An asparagine in a long, proline-rich loop marks this site, flanked by helices bearing both aromatic and charged side chains. The target is a four-helix bundle protein from the bacterial candidate phyla, possibly a single domain of it, and the binder is a nanobody.

Target sequence: MESYKKLTTYILATIIFDLTIVFCRRWIDPKSRTTDQMIQAARSGKQNIAEGASVQSLESYIKLLGVTEGSQRELAADFEDFLRQRKLPIWEKDNPGVRRFRKFRAIWLKPNQPNTPNLPNSPVEAANMLLTFCQMETFLLKRQIEALKDKFVREGGFRENLFKKRLDYRHKTGTIQKAL

Starting nanobody: QVQLQESGGGLVAAGGSLRLSCAASGNTLNVIEMGWYRQAPGKERELVASIYLSDITKYADSVKGRFTISRDNAKNTVYLAMASLKPEDTAVYYCAAKALGNVSVENVFRPGKIYWGQGTQVTVSS

Computed backbone of the complex, before any changes:
């Protein structure tokens, strides 16, 4: 299994993508541009995590994860608009449903075979669930990005590490200039 | 509420190829994953390959590089292209579909419903 497929952010992005497709099938006109835009945002978020894991540069990886976070925020806004336009409530974080959805991380985000949860049968519940999942995803992505930034500060970037390797080669070949 | 119809099984010589098909009908709007499991005599049913709505695929290690799962969304049909078949691939192959239920918010984390086909025999002779 590719290592990025074990990342909680990738697993959750995959779940959000699959649930967004079912959501659109249930409650949005399949011919509308809204359906296409929501599905594209969810797909882009997942795909950018996968692409980011294959790059050799920490800077490029951090940038791709930032694009993923932007896509998830765009999708979150789409679920908020769905609720607002239908005069349905956006649930606050202390809502029992939101608290239940936030427990998902401990129950369902297992490596190798994520168990996609059921989508609630009402549009208000389903949209608030997906909104909550998008918010969880952006939180997790922020943590992942911060960990990579800390690694970059400690270890240097790809170009800096290549420079260090070039300098080490010069030292081995007798081109070292002694400092005082 | 989801019916699965397999086809394409049969007898084939080692090194040969087969293509399994599984057509889903009924209430398919909630199907999020389809795939194949297989069960050889005296063994437990095991995952062979599956495909999600996200187009993510999973394969058993024993079939990677030889089997390819694909989907035709217009027909609600999944395919398993099996190449370089070996006698140990002999089994009954079952189509499976995982569907999201219509549940209240309290039950979203209960396991989804899995639908099974009747199975199709694949026999690989040496």
């Amino acid at each position: 299994m590719e290592s990025y497929k074990k990342l909680t952010t990738y697993i959750l992005a995959t779940i959000i993508f699959d649930l967004t497709i079912v959501f659109c099938r249930r409650w949005i006109d399949p011919k509308s541009r809204t359906t296409d835009q929501m599905i594209q945002a969810a797909r882009s978020g997942k795909q950018n995590i996968a692409e980011g894991a294959s790059v050799q540069s920490l800077e490029s990886y951090i940038k791709l994860l930032g694009v993923t976070e932007g896509s998830q925020r765009e999708l979150a806004a789409d679920f908020e608009d769905f609720l607002r336009q239908r005069k349905l409530p956006i649930w606050e974080k202390d809502n029992p449903g939101v608290r239940r959805f936030r427990k998902f991380r401990a129950i369902w985000l297992k490596p190798n075979q994520p168990n996609t949860p059921n989508l609630p049968n009402s549009p208000v519940e389903a949209a608030n669930m997906l909104l909550t999942f998008c918010q969880m995803e952006t939180f997790l992505l922020k943590r992942q990005i911060e960990a990579l930034k800390d690694k970059f500060v400690r270890e240097g970037g790809f170009r800096e590490n290549l420079f260090k390797k070039r300098l080490d080669y010069r030292h081995k070949t007798g081109t070292i200039q002694k400092a005082l | 509420q989801v019916q699965l119809q397999e086809s394409g099984g049969g007898l084939v010589a080692a090194g040969g190829s087969l293509r399994l098909s599984c057509a889903a009908s009924g209430n398919t709007l909630n199907v999020i994953e389809m795939g194949w499991y297989r069960q050889a005599p005296g063994k437990e049913r095991e995952l062979v390959a599956s495909i999600y709505l996200s187009d993510i695929t999973k394969y058993a290690d024993s079939v990677k590089g030889r089997f390819t799962i694909s989907r035709d969304n217009a027909k609600n049909t999944v395919y398993l292209a099996m190449a370089s078949l070996k006698p140990e691939d002999t089994a009954v192959y079952y189509c499976a579909a995982k569907a999201l239920g219509n549940v209240s918010v309290e039950n979203v984390f209960r396991p989804g419903k899995i639908y099974w086909g009747q199975g199709t025999q694949v026999t690989v002779s040496s």

Numbering runs sequentially along each chain, with no antibody scheme. Every structure and outcome here comes from prediction rather than experiment.

At the start, the nanobody's CDR3 lies along the loop around that asparagine, target N118, while CDR1 and CDR2 meet the helical stretch from target Y10 to R26. Each variant mutates the working design, the best nanobody so far, and is compared with it.

What do G101A, V108R and P111A do in CDR3?

The variant is far less likely to bind, by the model. Binder G101 and V108 hydrogen-bond to target N118 through their backbones, and V108 nestles among target F101, P120 and M129. After mutation, no reliable pose emerges. A long, charged arginine may suit that nonpolar patch poorly, though the two alanines could also contribute.

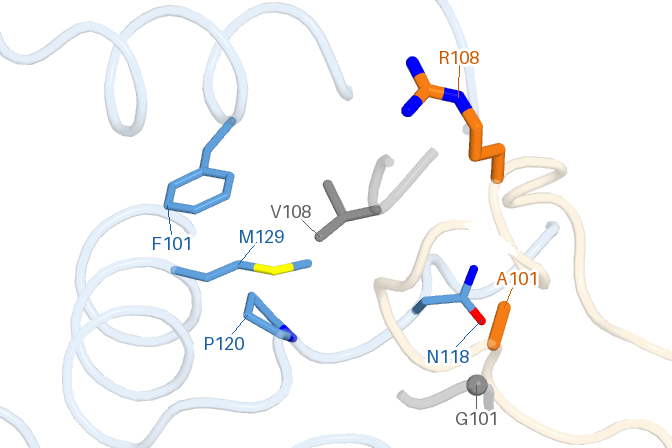
V108R and G101A laid onto the earlier pose near target F101, N118, P120 and M129, with old side chains gray, new ones orange and target residues blue. In every panel, a dashed line is a polar contact in that particular model; the text counts only contacts that most of the models share.

How does the design respond to Y52N, I56A and E106S?

The predicted effect is neutral, and the working design stays. In CDR2, alanine gives up the isoleucine's packing on target Y10 and T14, and asparagine loses the tyrosine's faint contacts. In CDR3, serine only grazes target R100. New backbone hydrogen bonds to target R25 and R26 may compensate.

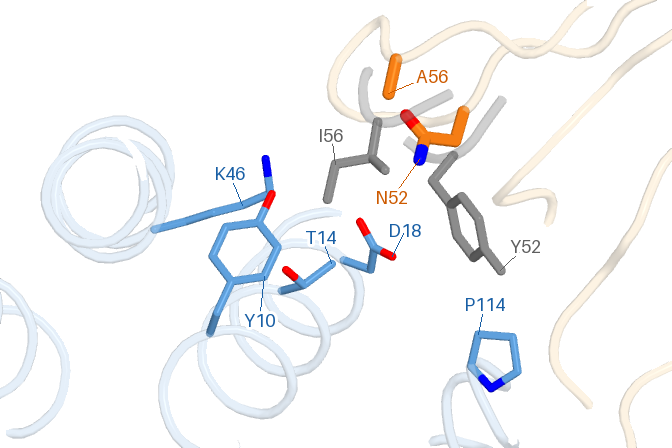
I56A and Y52N with target Y10, T14, D18 and P114.

What about S54A, V105D and V108L?

The calculation strongly disfavors them and finds no dependable pose. Alanine lacks the hydroxyl that binder S54 offers target D18. Aspartate puts a negative charge where V105 meets target F101 and the acidic E125, and leucine adds bulk at binder position 108. Any of these could be responsible.

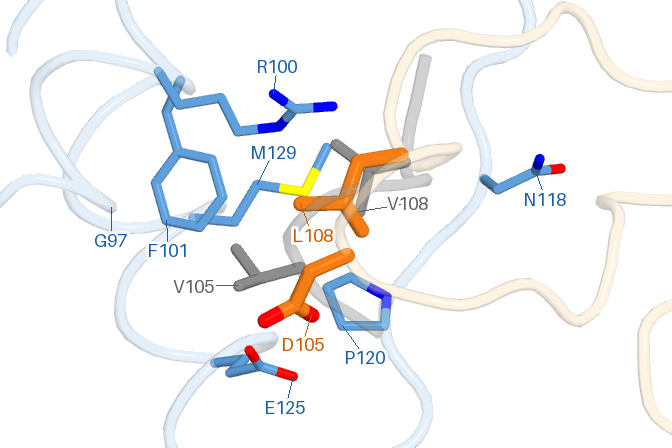
V108L and V105D with target F101, N118, E125 and M129.

How do L53V, L100M and V103N compare?

This variant is inferior by the score. Methionine in CDR3 reaches farther, to target L19 and L119, and asparagine adds a hydrogen bond to target N121 but stops packing on target N118. In CDR2, valine still meets target I21, while neighboring S54 loses its backbone bond to target D18. The losses apparently outweigh the added contacts.

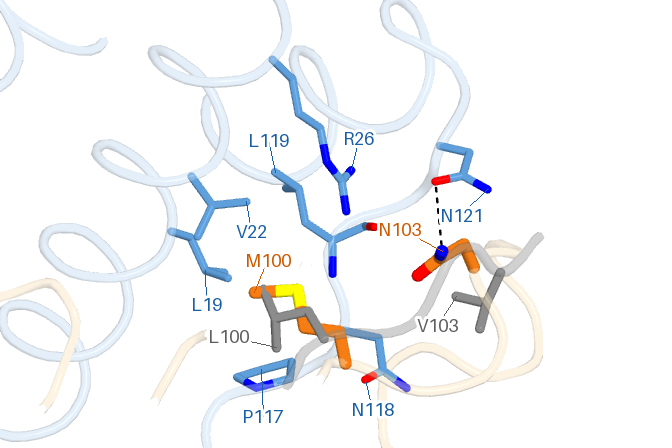
L100M and V103N with target L19, V22, N118, L119 and N121.

What happens with T57Q, E106S and F109V?

They are expected to hurt badly, and the model cannot place the nanobody with confidence. Binder F109 rests against target F101, F104 and P117, a surface that valine would cover less fully. That loss is a plausible cause, since T57 is peripheral and E106S has already appeared in a neutral variant, but it is not isolated.

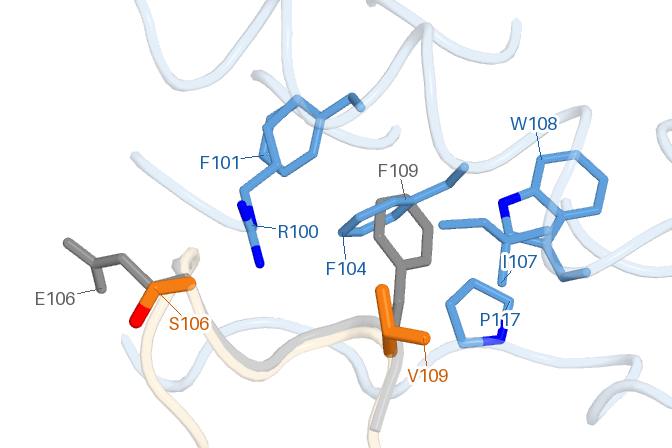
F109V and E106S with target R100, F101, F104 and P117.

What comes of N102P, R110A and G112N?

The calculation favors this variant, which becomes the working design. Where glycine only brushed the loop, binder N112 packs on target N115 and hydrogen-bonds to target N118 and the T116 backbone. A110 keeps the arginine's backbone bond to target N118, and P102 eases away from target N121. The new amide looks a good match for this polar loop, although the three mutations share the credit.

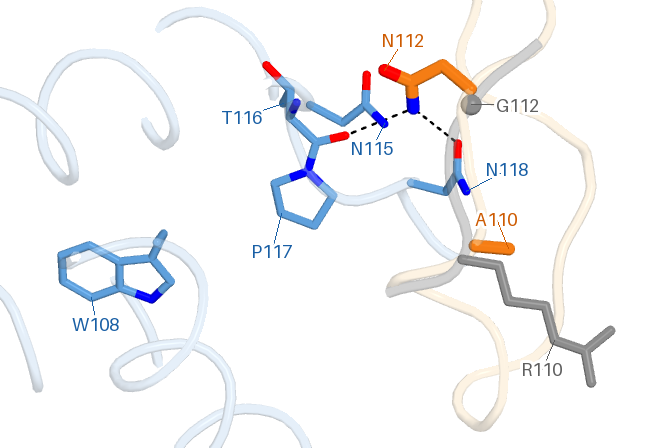
G112N and R110A with target N115, T116 and N118.

And L53V paired with V108P?

Their predicted effect is strongly negative, with no trustworthy pose. Binder V108 pairs its backbone with that of target N118, and proline, lacking an amide hydrogen, could disrupt that arrangement. Valine also shortens the CDR2 side chain lying on target I21 and R25, so the blame may be shared.

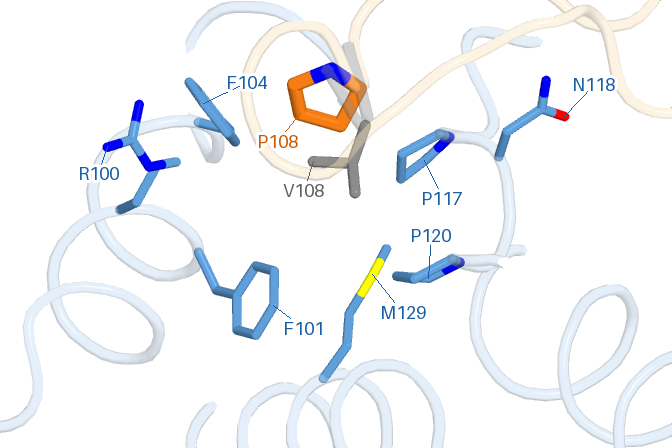
V108P with target F101, N118, P120 and M129.

Where do I56V, S104L and F109M lead?

By the model, this nanobody is much less likely to bind. It has no settled pose to inspect. The mutations trim the binder side chain on target Y10 and T14, put a nonpolar leucine near target E125, and swap the ring against target F104 and P117 for a flexible chain. Their effects cannot be separated.

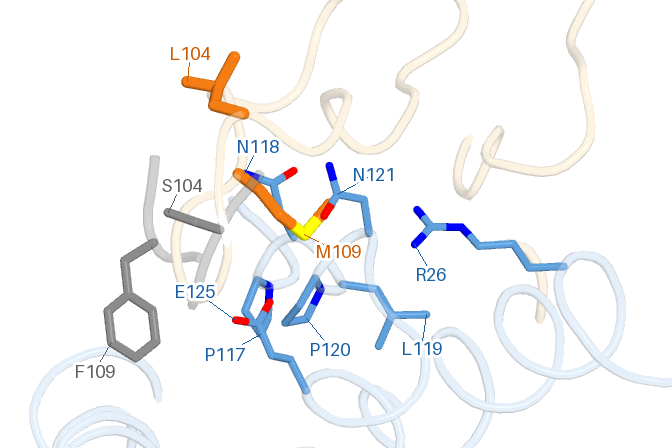
F109M and S104L laid onto the earlier pose near target P117, N118, N121 and E125.

What follows from N30D and G101L?

The pair is superior by the score and is carried forward. In CDR1, aspartate turns a hydrogen bond with target R26 into a salt bridge. In CDR3, leucine keeps the glycine's backbone bond to target N118 and adds packing against it. Binder K98, V108 and N112 also gain hydrogen bonds to the loop. Both charge pairing and a closer loop fit may contribute.

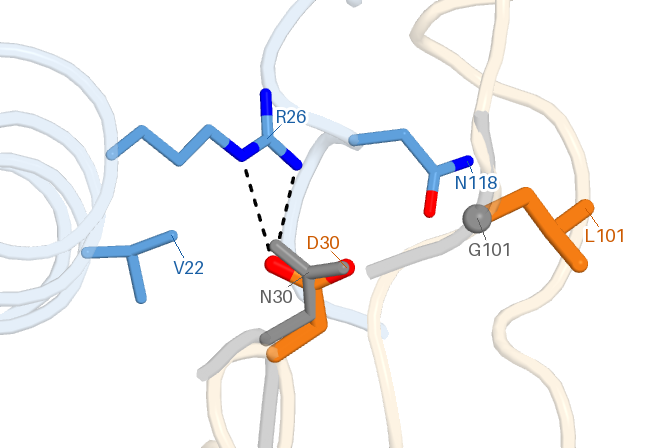
G101L and N30D with target V22, R26 and N118.

How do L29I, P102Y and V108Q fare?

The calculation has no real preference, so they are not kept. Isoleucine adds packing on target R25 and R26, and tyrosine reaches target R26 and N121. Glutamine loses the valine's contact with target P120 and M129 but preserves its backbone bonds to target N118. Binder position 108 can therefore accept a polar side chain in this combination, perhaps because those bonds survive.

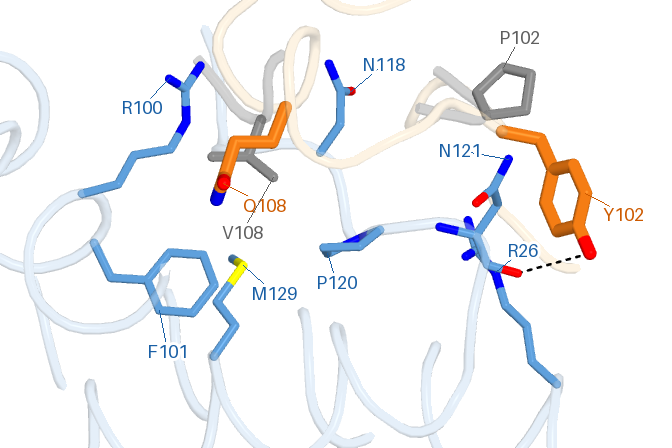
V108Q and P102Y with target R26, F101, N118 and N121.

What is the effect of V103S and P111V?

They are expected to make little difference, and the working design stands. Serine trades packing on target N118 for a hydrogen bond to the target L119 backbone, while still pairing its own backbone with target N121. Valine at binder position 111 loses only slight contacts. The exchange seems roughly even.

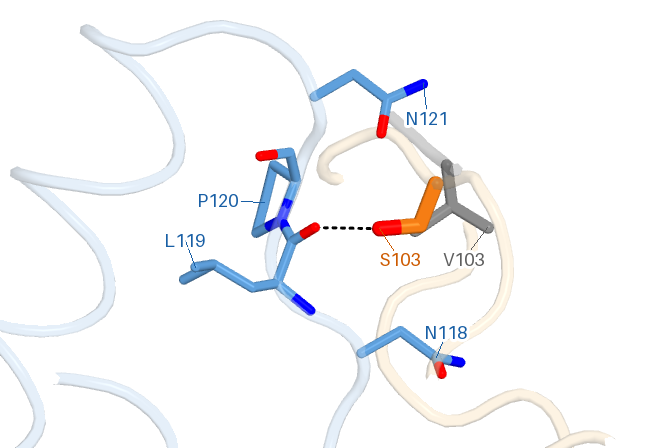
V103S with target N118, L119, P120 and N121.

What do L101P and A110G bring?

The variant is far inferior by the score. Both original residues hold target N118 through backbone hydrogen bonds, and neither replacement stays in steady contact with the target. Bonds from binder S54, V108 and N112 disappear too. Proline restricts the backbone and glycine loosens it, so either may disturb the shape of CDR3.

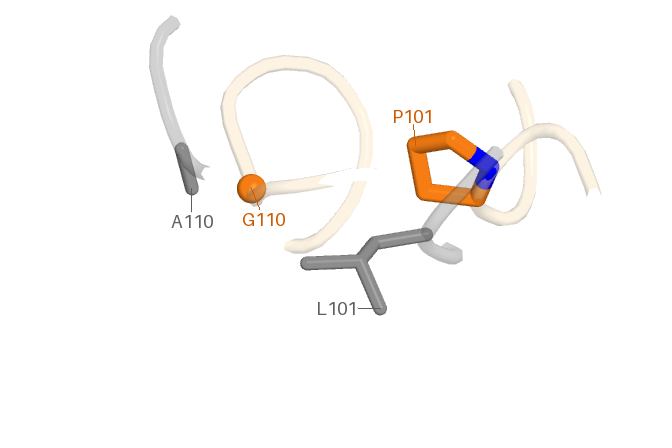
L101P and A110G, with the old binder laid onto the new pose and no target residue near enough to draw.

How does the model treat S54W, V105S and F109M?

It rates them less likely to bind. Tryptophan packs on target F17, I21 and I39 but forfeits the serine's hydrogen bonds to target D18, and nearby binder I56 leaves target Y10 and T14. S105 gains hydrogen bonds to target R100 and E125 while losing target W91, and M109 loses target P117. A bulky ring may unseat CDR2, though the CDR3 mutations could also matter.

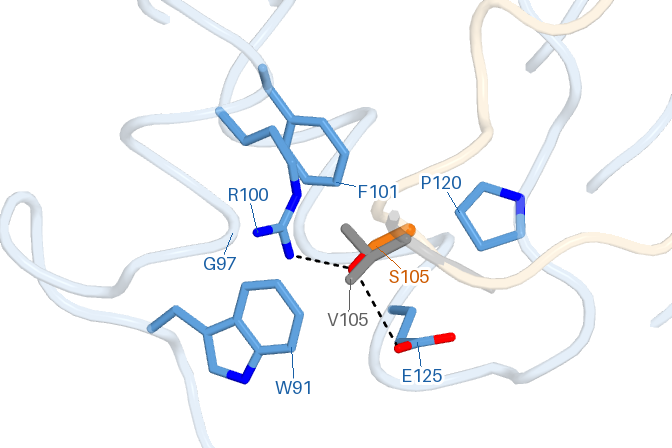
V105S with target W91, R100, F101 and E125.

What about Y52F, L100G and L101R?

These are heavily disfavored by the calculation, which yields no convincing pose. Glycine removes the leucine side chain spanning target L19, V22, T116 and N118, a link between helix and loop. Arginine brings positive charge to a part of CDR3 near target R26. Both seem likelier causes than removing a hydroxyl from the lightly engaged binder Y52.

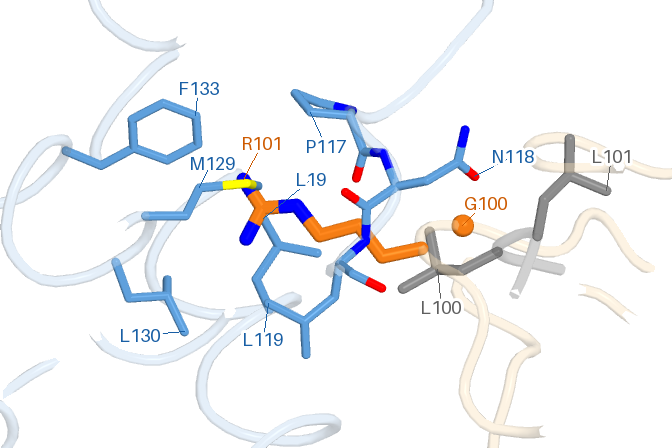
L101R and L100G laid onto the earlier pose near target L19, P117, N118 and L119.

What happens with L29F and Y52D?

The predicted effect is close to nil, and neither is retained. Phenylalanine keeps the backbone bond to target R25 and adds packing there. Aspartate sits near the like-charged target D18, and binder I56 slips off target Y10 and T14. Gains in CDR1 may offset losses in CDR2.

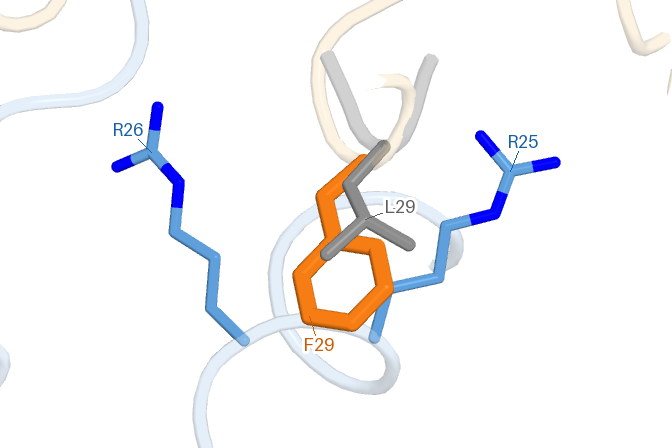
L29F with target R25 and R26.

How do L29R, Y52F and I56V turn out?

Together they are expected to help, and all three enter the working design. Phenylalanine packs on target D18, which tyrosine only skimmed, and valine keeps target T14 while releasing Y10 and K46. Binder L53 gains a backbone bond to target D18, and K58 gains a bond to the target Q113 backbone, suggesting that CDR2 sits better. Arginine keeps the bond to target R25 and packs on target R26 despite their like charges. Y52F and I56V each appeared in a strongly disfavored variant, so their companions evidently matter.

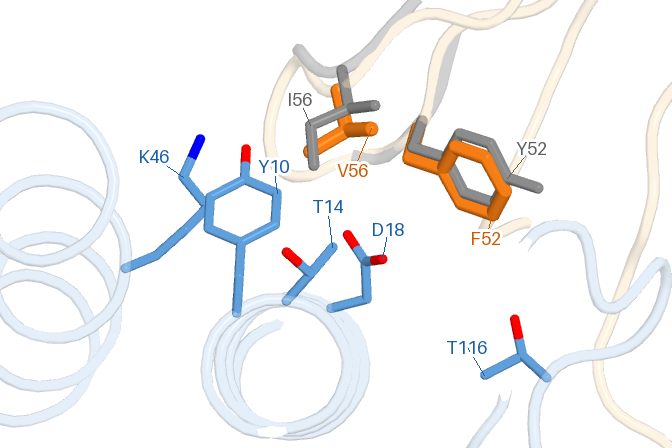
I56V and Y52F with target Y10, T14, D18 and K46.

What do V31I, E106G and F109T do?

The variant is about level by the score and is not adopted. Binder positions 31 and 106 remain at the fringe, by target R25 and R100 respectively. Threonine keeps contact with target W108 and meets target F104 in place of F101 and P117. A ring at binder position 109 is thus not essential here, and the contacts do not explain why the valine and methionine variants did worse.

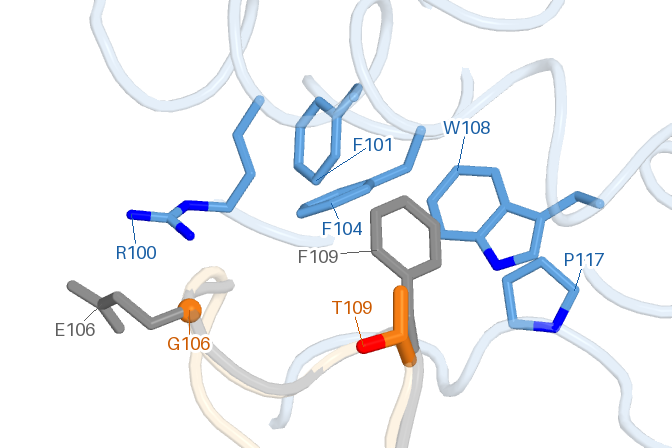
F109T and E106G with target R100, F101, F104, W108 and P117.

The best design overall carries L29R, N30D, Y52F, I56V, G101L, N102P, R110A and G112N. It has a confidently modelled interface and is predicted to be far more likely to bind than the starting nanobody.

Final nanobody: QVQLQESGGGLVAAGGSLRLSCAASGNTRDVIEMGWYRQAPGKERELVASIFLSDVTKYADSVKGRFTISRDNAKNTVYLAMASLKPEDTAVYYCAAKALLPVSVENVFAPNKIYWGQGTQVTVSS

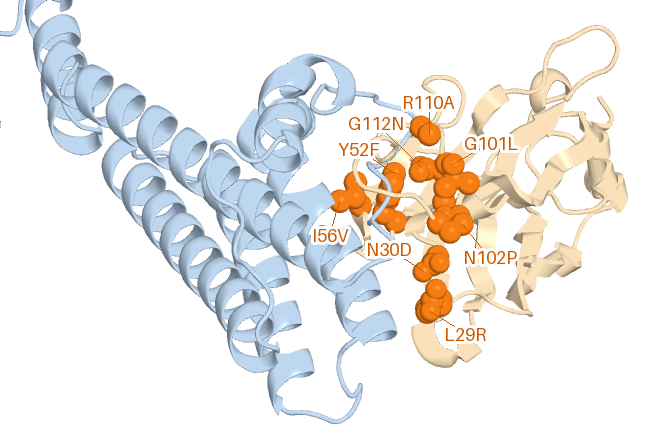
The whole final complex, with the target pale blue, the binder pale orange and side chains that differ from the start as orange spheres.

The predictions favor, above all, a CDR3 whose backbone fits the target loop, with binder positions 101, 108 and 110 bonding to target N118 and position 103 to target N121. Around that core, they favor leucines at binder 100 and 101, asparagine at 112, and valines at 105 and 108 against the target's nonpolar patch. Phenylalanine at binder 109 suits the target's aromatic residues, though threonine can be tolerated.

On the helical side, the favored binder has aspartate at 30 facing target R26, leucine at 53 on target I21, and a small serine at 54 bonding to target D18, with F52 and V56 alongside. Binder positions 29, 52 and 106 accept varied side chains.

The calculations argue against proline at binder 101 or 108, arginine at either, glycine at 100 or 110, valine at 53, methionine at 109 and loss of the serine at 54. Each warning comes from combined mutations, so it marks a risk without proving a cause.